# A nanobody against HxsD, one replacement at a time

The target was the His-Xaa-Ser system protein HxsD from Bacteroidales, or possibly one domain of it: MTDFRKIAENFIRFSVDTQIYNDTVISKVLYWLTDSYLISRNTSTDTIQSIELKKKEGIFIQEEIDQLERKLNQDFIDYKVRDIVGQETHNIRDILYVKAFANNDEFEDYMLTGE

The starting nanobody, numbered sequentially along its chain, was: QVQLQESGGGLVQAGGSLRLSCAASGSTFGINVMGWYRQAPGKEREFVAGITYLGTTYYADSVKGRFTISRDNAKNTVYLQMNSLKPEDTAVYYCAVGYVIVIGLRSLGEEDMDYWGQGTQVTVSS

The predicted pose of the binder on its target:
């Protein structure tokens, strides 16, 4: 019998800083894990989200844990960068759209109301 | 099921150095996070430093540049090198470990830790 019984045997928990990774980023990273794991999301604190991944069969071995940690760190960074780029280009697209159609102050008011 | 043995505490003059060690034994497989917390008299316990199995490190702002955390995964041992010690570093230092993987945290919360040591006293005289 191995030393990693009940608590860590068939699931791992990871904690995400929600001040760095917003809910959109978390949801996108988790989407790709749903094929392999049963996923539970829990709020740990106002700034920390706790996520549990349960293997559908078997127990974790250290190599799997290491690979999962590397994958999670890579995916969170990748989707964070995509989210930043999307936000920056979204504002530019909105400004260009308003400039293309704006010929009075009412279009500027529309932009300012945050639609 | 996990036992933590801290060592290396003691009395030191301000500006001095100490190296804390904490060895984990028992059900150590899957331990990911290892770290140090401290509690001064009359204060709440606070995070000092943490390290993941893969070597990512975290430090409280009050110790950045002065303290260095490291680990030896083969020995399940975490180390805290404390340099340029100040009287305000005086506290009981607790080793803690957990199985959790941490993503993007600036510090490790106590809720991320599954096992705690009994603590070792560090006293910095002026």
């Amino acid at each position: 019998m191995t030393d990693f019984r009940k608590i860590a045997e068939n699931f791992i928990r990871f904690s995400v800083d929600t001040q760095i990774y917003n809910d959109t980023v978390i949801s996108k990273v988790l989407y790709w894990l749903t094929d392999s794991y049963l996923i539970s999301r829990n709020t740990s604190t106002d700034t920390i989200q706790s996520i549990e991944l349960k293997k559908k069969e078997g127990i974790f071995i250290q190599e799997e844990i290491d690979q999962l940690e590397r994958k999670l760190n890579q995916d969170f960074i990748d989707y964070k960068v995509r989210d930043i780029v999307g936000q920056e280009t979204h504002n530019i697209r909105d400004i260009l759209y308003v400039k293309a159609f704006a010929n009075n102050d009412e279009f500027e008011d529309y932009m300012l109301t945050g639609e | 099921q996990v036992q933590l043995q801290e060592s290396g505490g003691g009395l030191v003059q301000a500006g001095g150095s100490l190296r804390l060690s904490c060895a984990a034994s028992g059900s150590t497989f899957g331990i990911n996070v290892m770290g140090w917390y401290r509690q001064a008299p009359g204060k709440e316990r606070e995070f000092v430093a943490g390290i993941t199995y893969l070597g990512t490190t975290y430090y409280a702002d009050s110790v950045k540049g002065r303290f260095t955390i490291s680990r030896d995964n083969a020995k399940n041992t975490v180390y805290l090198q404390m340099n340029s010690l100040k009287p305000e570093d005086t506290a009981v230092y607790y080793c803690a470990v957990g199985y959790v993987i941490v993503i993007g945290l600036r510090s490790l919360g106590e809720e991320d830790m599954d096992y705690w040591g009994q603590g070792t006293q560090v006293t910095v005289s002026s």

The site combined the target's Ile12–Asp17 strand with a helical face running from Gln62 to Phe76. The binder's CDR3 paired with the strand backbone to backbone, while CDR1 and CDR2 sat against the helix.

All structures and binding outcomes here are predictions, with no measurements behind them. Each round altered the working design, the best so far, and only improvements were carried forward.

## Round 1: Ile103Asn

Ile103Asn was predicted to bind far more weakly than the working design. The CDR3 isoleucine had lain against target Val16, Tyr21, Leu72, Asn73 and Phe76, its backbone hydrogen-bonded to Ser15 and Asp17. The variant could not be placed reliably, but a polar amide probably suited this largely hydrophobic pocket poorly.

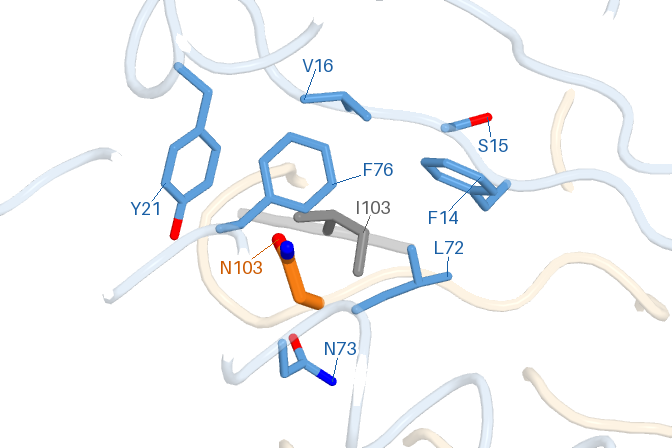
Ile103Asn overlaid on the earlier pose, with the old side chain gray, the new one orange, and target residues including Val16, Leu72 and Phe76 blue. The close-ups each come from a single predicted structure, whose polar contacts are dashed; the description keeps to bonds found in a majority of the models.

## Round 2: Asp112Leu

Carrying Asp112Leu, the binder formed a stronger predicted interaction, and this became the working design. The CDR3 aspartate had hydrogen-bonded to target Ser15, whereas leucine only grazed Ser15 and Arg13. The contacts do not explain the gain, though shedding a charge that was costly to desolvate may have helped.

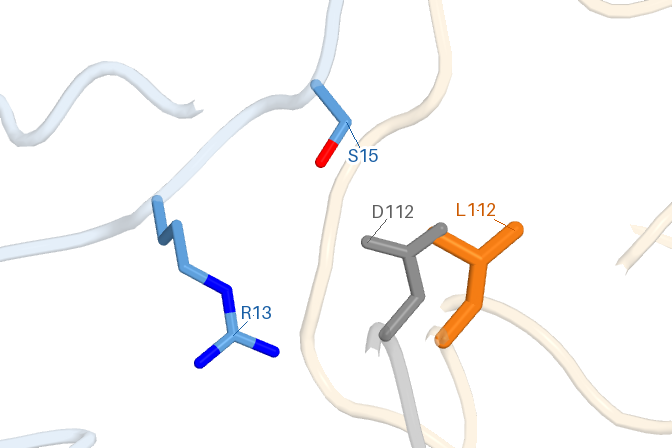
Asp112Leu with target Arg13 and Ser15.

## Round 3: Ile103Pro

Ile103Pro pushed predicted binding sharply downward. Again no trustworthy pose emerged. Proline lacks the backbone NH used in strand pairing and has little reach, so it probably could reproduce neither isoleucine's bonding to the target strand nor its fit in the pocket.

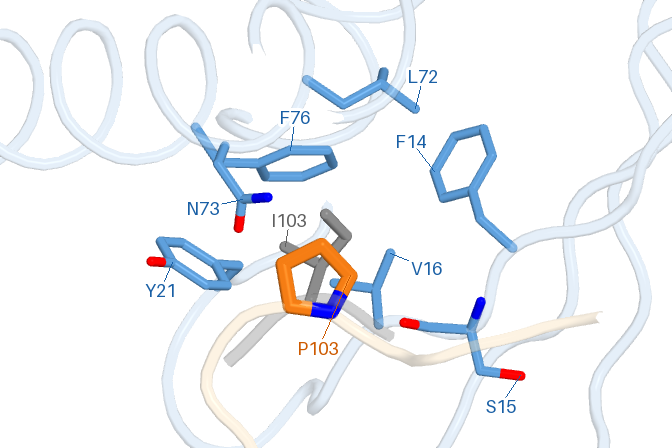
Ile103Pro overlaid on the earlier pose, near target Ser15, Val16, Leu72 and Phe76.

## Round 4: Tyr53Arg

The Tyr53Arg variant's predicted affinity rose above the working design's, and it took over. In CDR2, arginine kept tyrosine's contacts with target Gln62 and Asp66 and added a salt bridge to Asp66, the likely source of the gain. Elsewhere, the binder's Gly30 backbone gained a hydrogen bond to Gln62, while its Asp114 lost a salt bridge to target Arg13.

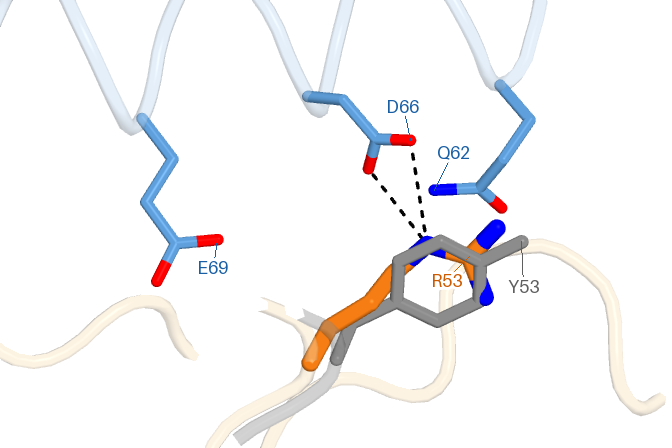
Tyr53Arg with target Gln62, Asp66 and Glu69.

## Round 5: Tyr99Phe

For Tyr99Phe, computed binding was on par with the working design. The CDR3 tyrosine had been resting on target Lys6 and Ile7; phenylalanine merely brushed Arg13. Neither the hydroxyl nor those particular contacts seemed essential, and tyrosine stayed.

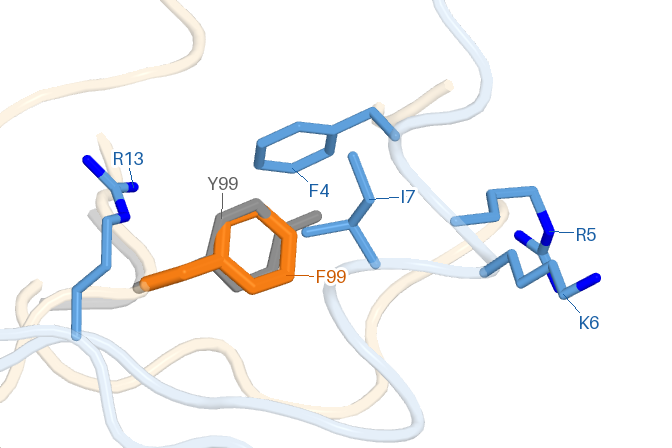
Tyr99Phe with target Lys6, Ile7 and Arg13.

## Round 6: Tyr99Glu

With Tyr99Glu, the modelled interaction was much weaker. Glutamate gave up target Lys6 and Ile7 and only skimmed Arg5 and Arg13, forming no salt bridge despite their positive charge. Binder Asp114 did regain its bridge to Arg13. Trading a ring for an unpaired charge was probably the cost.

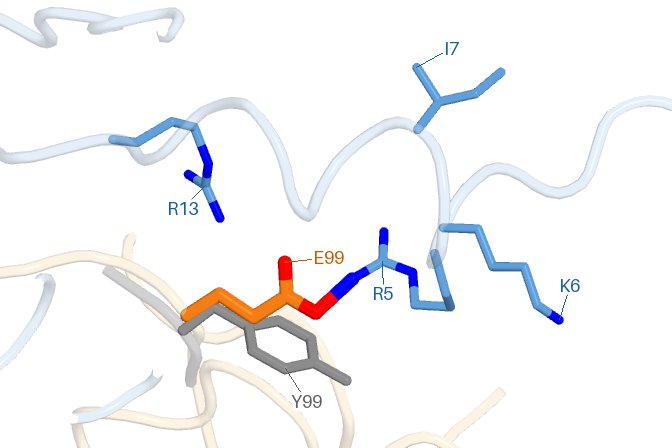
Tyr99Glu with target Arg5, Lys6, Ile7 and Arg13.

## Round 7: Tyr99Ser

Tyr99Ser moved predicted binding down. Serine kept contact with target Ile7 but not Lys6, and binder Ile101 newly met target Leu72. A small hydroxyl-bearing side chain was apparently no substitute for the ring.

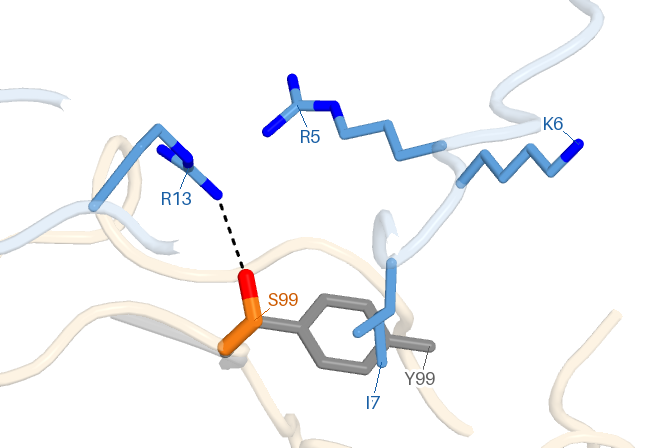
Tyr99Ser with target Lys6 and Ile7.

## Round 8: Tyr115Phe

The Tyr115Phe variant's expected affinity stayed level, so it was not adopted. Neither residue at this CDR3 position made lasting contact with the target, which presumably left the hydroxyl little to contribute.

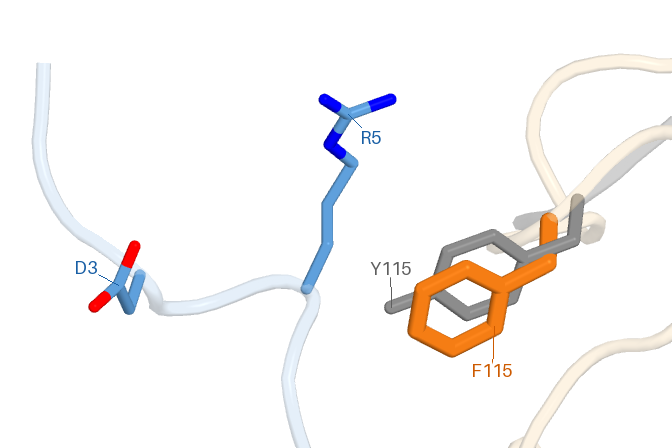
Tyr115Phe with target Asp3 and Arg5.

## Round 9: Phe29Gly

Phe29Gly was computed to bind far more weakly. The CDR1 ring had covered target Phe60, Ile61, Gln62 and Ile65, where a loop enters the helix; glycine scarcely reached Ile7 and Gln62. Binder Arg53 also stopped lying against Asp66, although the Asp114 bridge returned. Uncovering that hydrophobic patch probably removed an anchor.

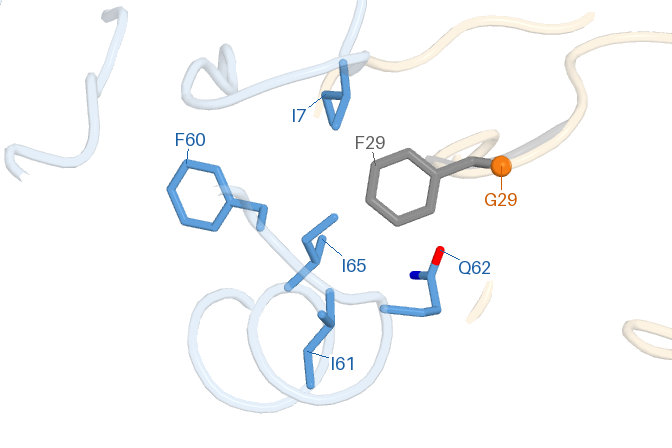
Phe29Gly with target Phe60, Ile61, Gln62 and Ile65.

## Round 10: Ile101Tyr

Carrying Ile101Tyr, the binder made a much weaker predicted interaction. Tyrosine preserved this CDR3 residue's backbone bonds to target Arg13 and Ser15 and its contacts with Phe14 and Glu69, and added Ile65. The Asp114 bridge reappeared too. However, binder Asn32 lost its hydrogen bond to Glu69 and Arg53 its packing against Asp66, suggesting that the larger ring crowded the other loops at the helix.

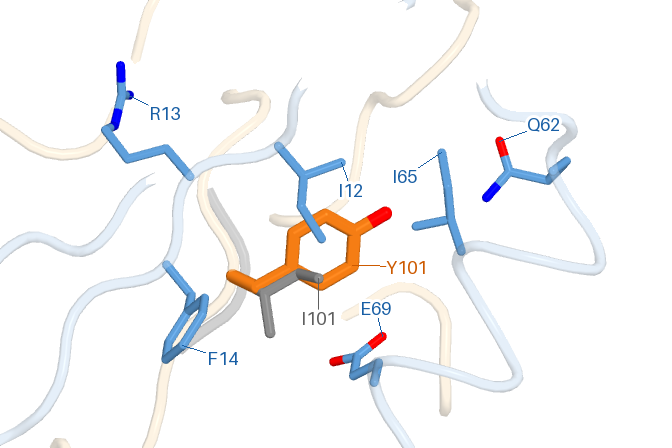
Ile101Tyr with target Phe14, Ile65 and Glu69.

## Round 11: Arg53Ser

Arg53Ser lowered predicted binding. Serine hydrogen-bonded to target Asp66 but lost the salt bridge and the packing against Gln62 and Asp66. With tyrosine also behind arginine, the position seemed to reward reach and positive charge together.

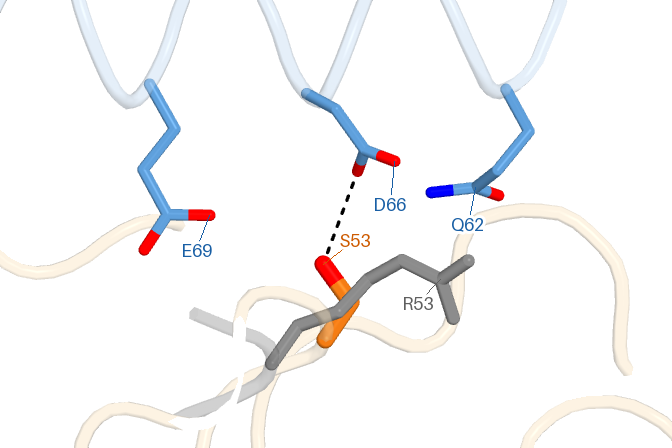
Arg53Ser with target Gln62 and Asp66.

## Round 12: Gly104Tyr

The Gly104Tyr variant's predicted affinity sank far below the working design's. The CDR3 glycine had passed lightly by target Asp17, Ile20 and Tyr21. Tyrosine settled against Ile20, but neighbouring Ile103 lost its backbone bond to Asp17. Glycine's smallness or flexibility probably let the strand pairing run to its end.

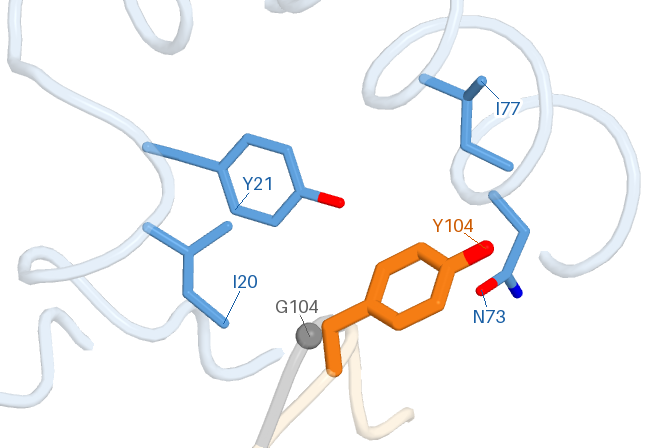
Gly104Tyr with target Ile20 and Tyr21.

## Round 13: Val100Thr

For Val100Thr, computed binding was stronger, making it the working design. The CDR3 valine had lain against target Arg13, Phe14 and Ser15. Threonine kept Arg13 and hydrogen-bonded to both the backbone and side chain of Ser15. Binder Glu111 also met target Thr45, and the Asp114 bridge re-formed. A hydroxyl on a valine-sized frame apparently suited this polar stretch of strand.

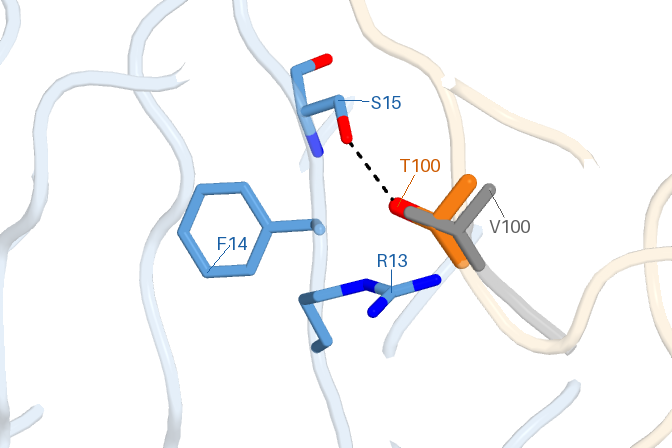
Val100Thr with target Arg13, Phe14 and Ser15.

## Round 14: Tyr99Phe

With Tyr99Phe in this new background, the predicted interaction matched the working design's. Tyrosine now leaned only on target Lys6, and phenylalanine again just grazed Arg13. The rings appeared interchangeable, and tyrosine remained.

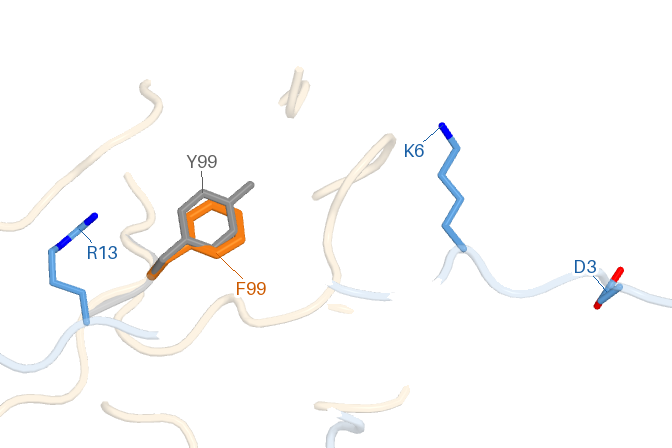
Tyr99Phe with target Asp3, Lys6 and Arg13.

## Round 15: Val102Leu

Val102Leu left predicted binding about where it was and was not kept. Both CDR3 residues only skirted target Ser15 and Asn73. Binder Ile103 picked up target Phe14, Leu105 exchanged Ile48 for Val16, and Asn32 lost its bond to Glu69; these shifts may have cancelled out.

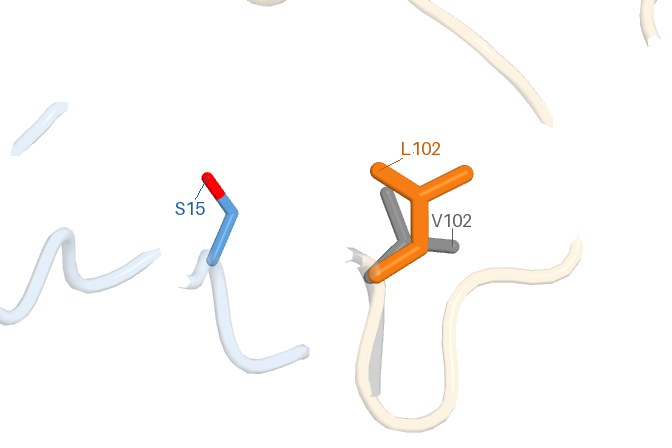
Val102Leu with target Ser15.

## Round 16: Tyr99Leu

The Tyr99Leu variant's expected affinity fell. Leucine lay against target Lys6 just as tyrosine had, so the contacts do not account for the drop. Only aromatic residues had held up here, perhaps because a ring supports the conformation of CDR3.

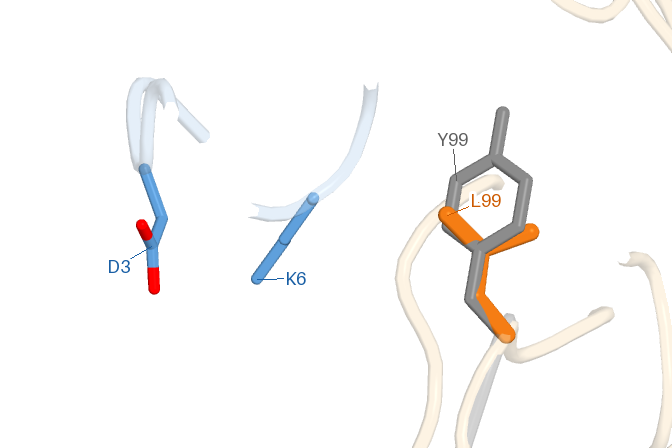
Tyr99Leu with target Asp3 and Lys6.

## Round 17: Thr100Trp

Thr100Trp was predicted to bind far more weakly. Tryptophan spread over target Arg13, Phe14, Ser15 and Ser50 but forfeited the hydrogen bonds to Ser15, and binder Glu111 lost Thr45. Valine had managed without those bonds, so bulk probably added to the penalty.

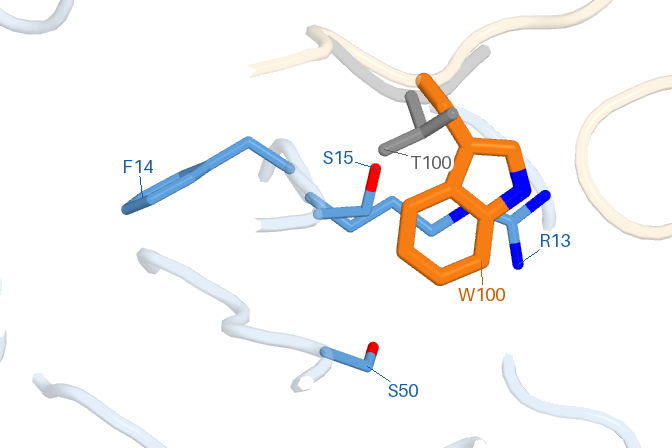
Thr100Trp with target Arg13, Phe14, Ser15 and Ser50.

## Round 18: Leu54Tyr

Carrying Leu54Tyr, the binder formed a much weaker modelled interaction. The CDR2 leucine had nestled among target Asp66, Glu69 and Arg70, whereas tyrosine retained only Arg70. The long, flat ring probably could not fit between these helix side chains.

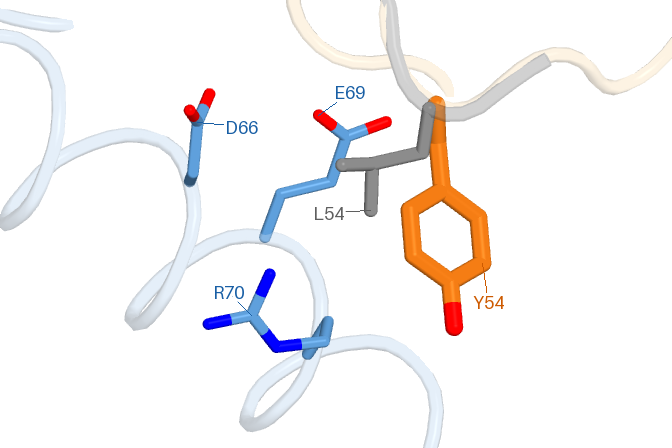
Leu54Tyr with target Asp66, Glu69 and Arg70.

## The final design

The best design combined Tyr53Arg, Val100Thr and Asp112Leu. It was predicted to bind far better than the start, with a confidently modelled interface.

Its sequence was: QVQLQESGGGLVQAGGSLRLSCAASGSTFGINVMGWYRQAPGKEREFVAGITRLGTTYYADSVKGRFTISRDNAKNTVYLQMNSLKPEDTAVYYCAVGYTIVIGLRSLGEELMDYWGQGTQVTVSS

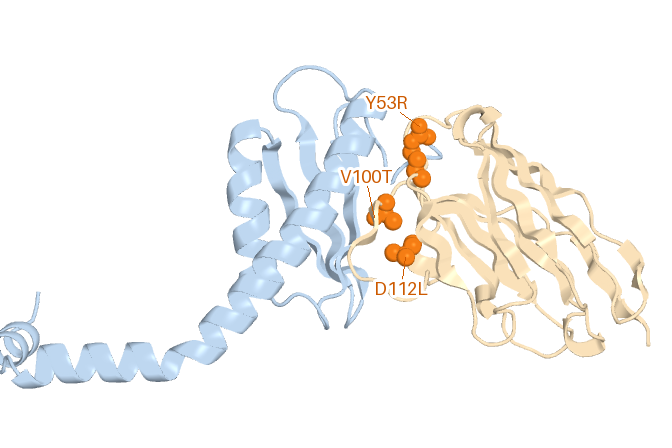
The final complex, with the target pale blue, the binder pale orange and the changed side chains as orange spheres.

## What this target wants

The predictions favor a CDR3 paired with the target's Arg13–Asp17 strand. Along it, they prefer a small hydroxyl-bearing residue at binder position 100 for Ser15, isoleucine at 101 against Phe14, isoleucine at 103 in the Val16, Leu72 and Phe76 pocket, and glycine at 104. Position 99 did best with an aromatic ring, and 112 did better with leucine than aspartate.

Toward the helix, they favor phenylalanine at 29 over the Phe60–Ile65 patch, a long, positive side chain at 53 for Asp66, and leucine at 54.

They argue against asparagine or proline at 103, glycine at 29, glutamate at 99, and large rings at 100, 101, 104 or 54. An extra contact was no guide by itself: the salt bridge from binder Asp114 to target Arg13 returned in variants predicted to be both stronger and far weaker.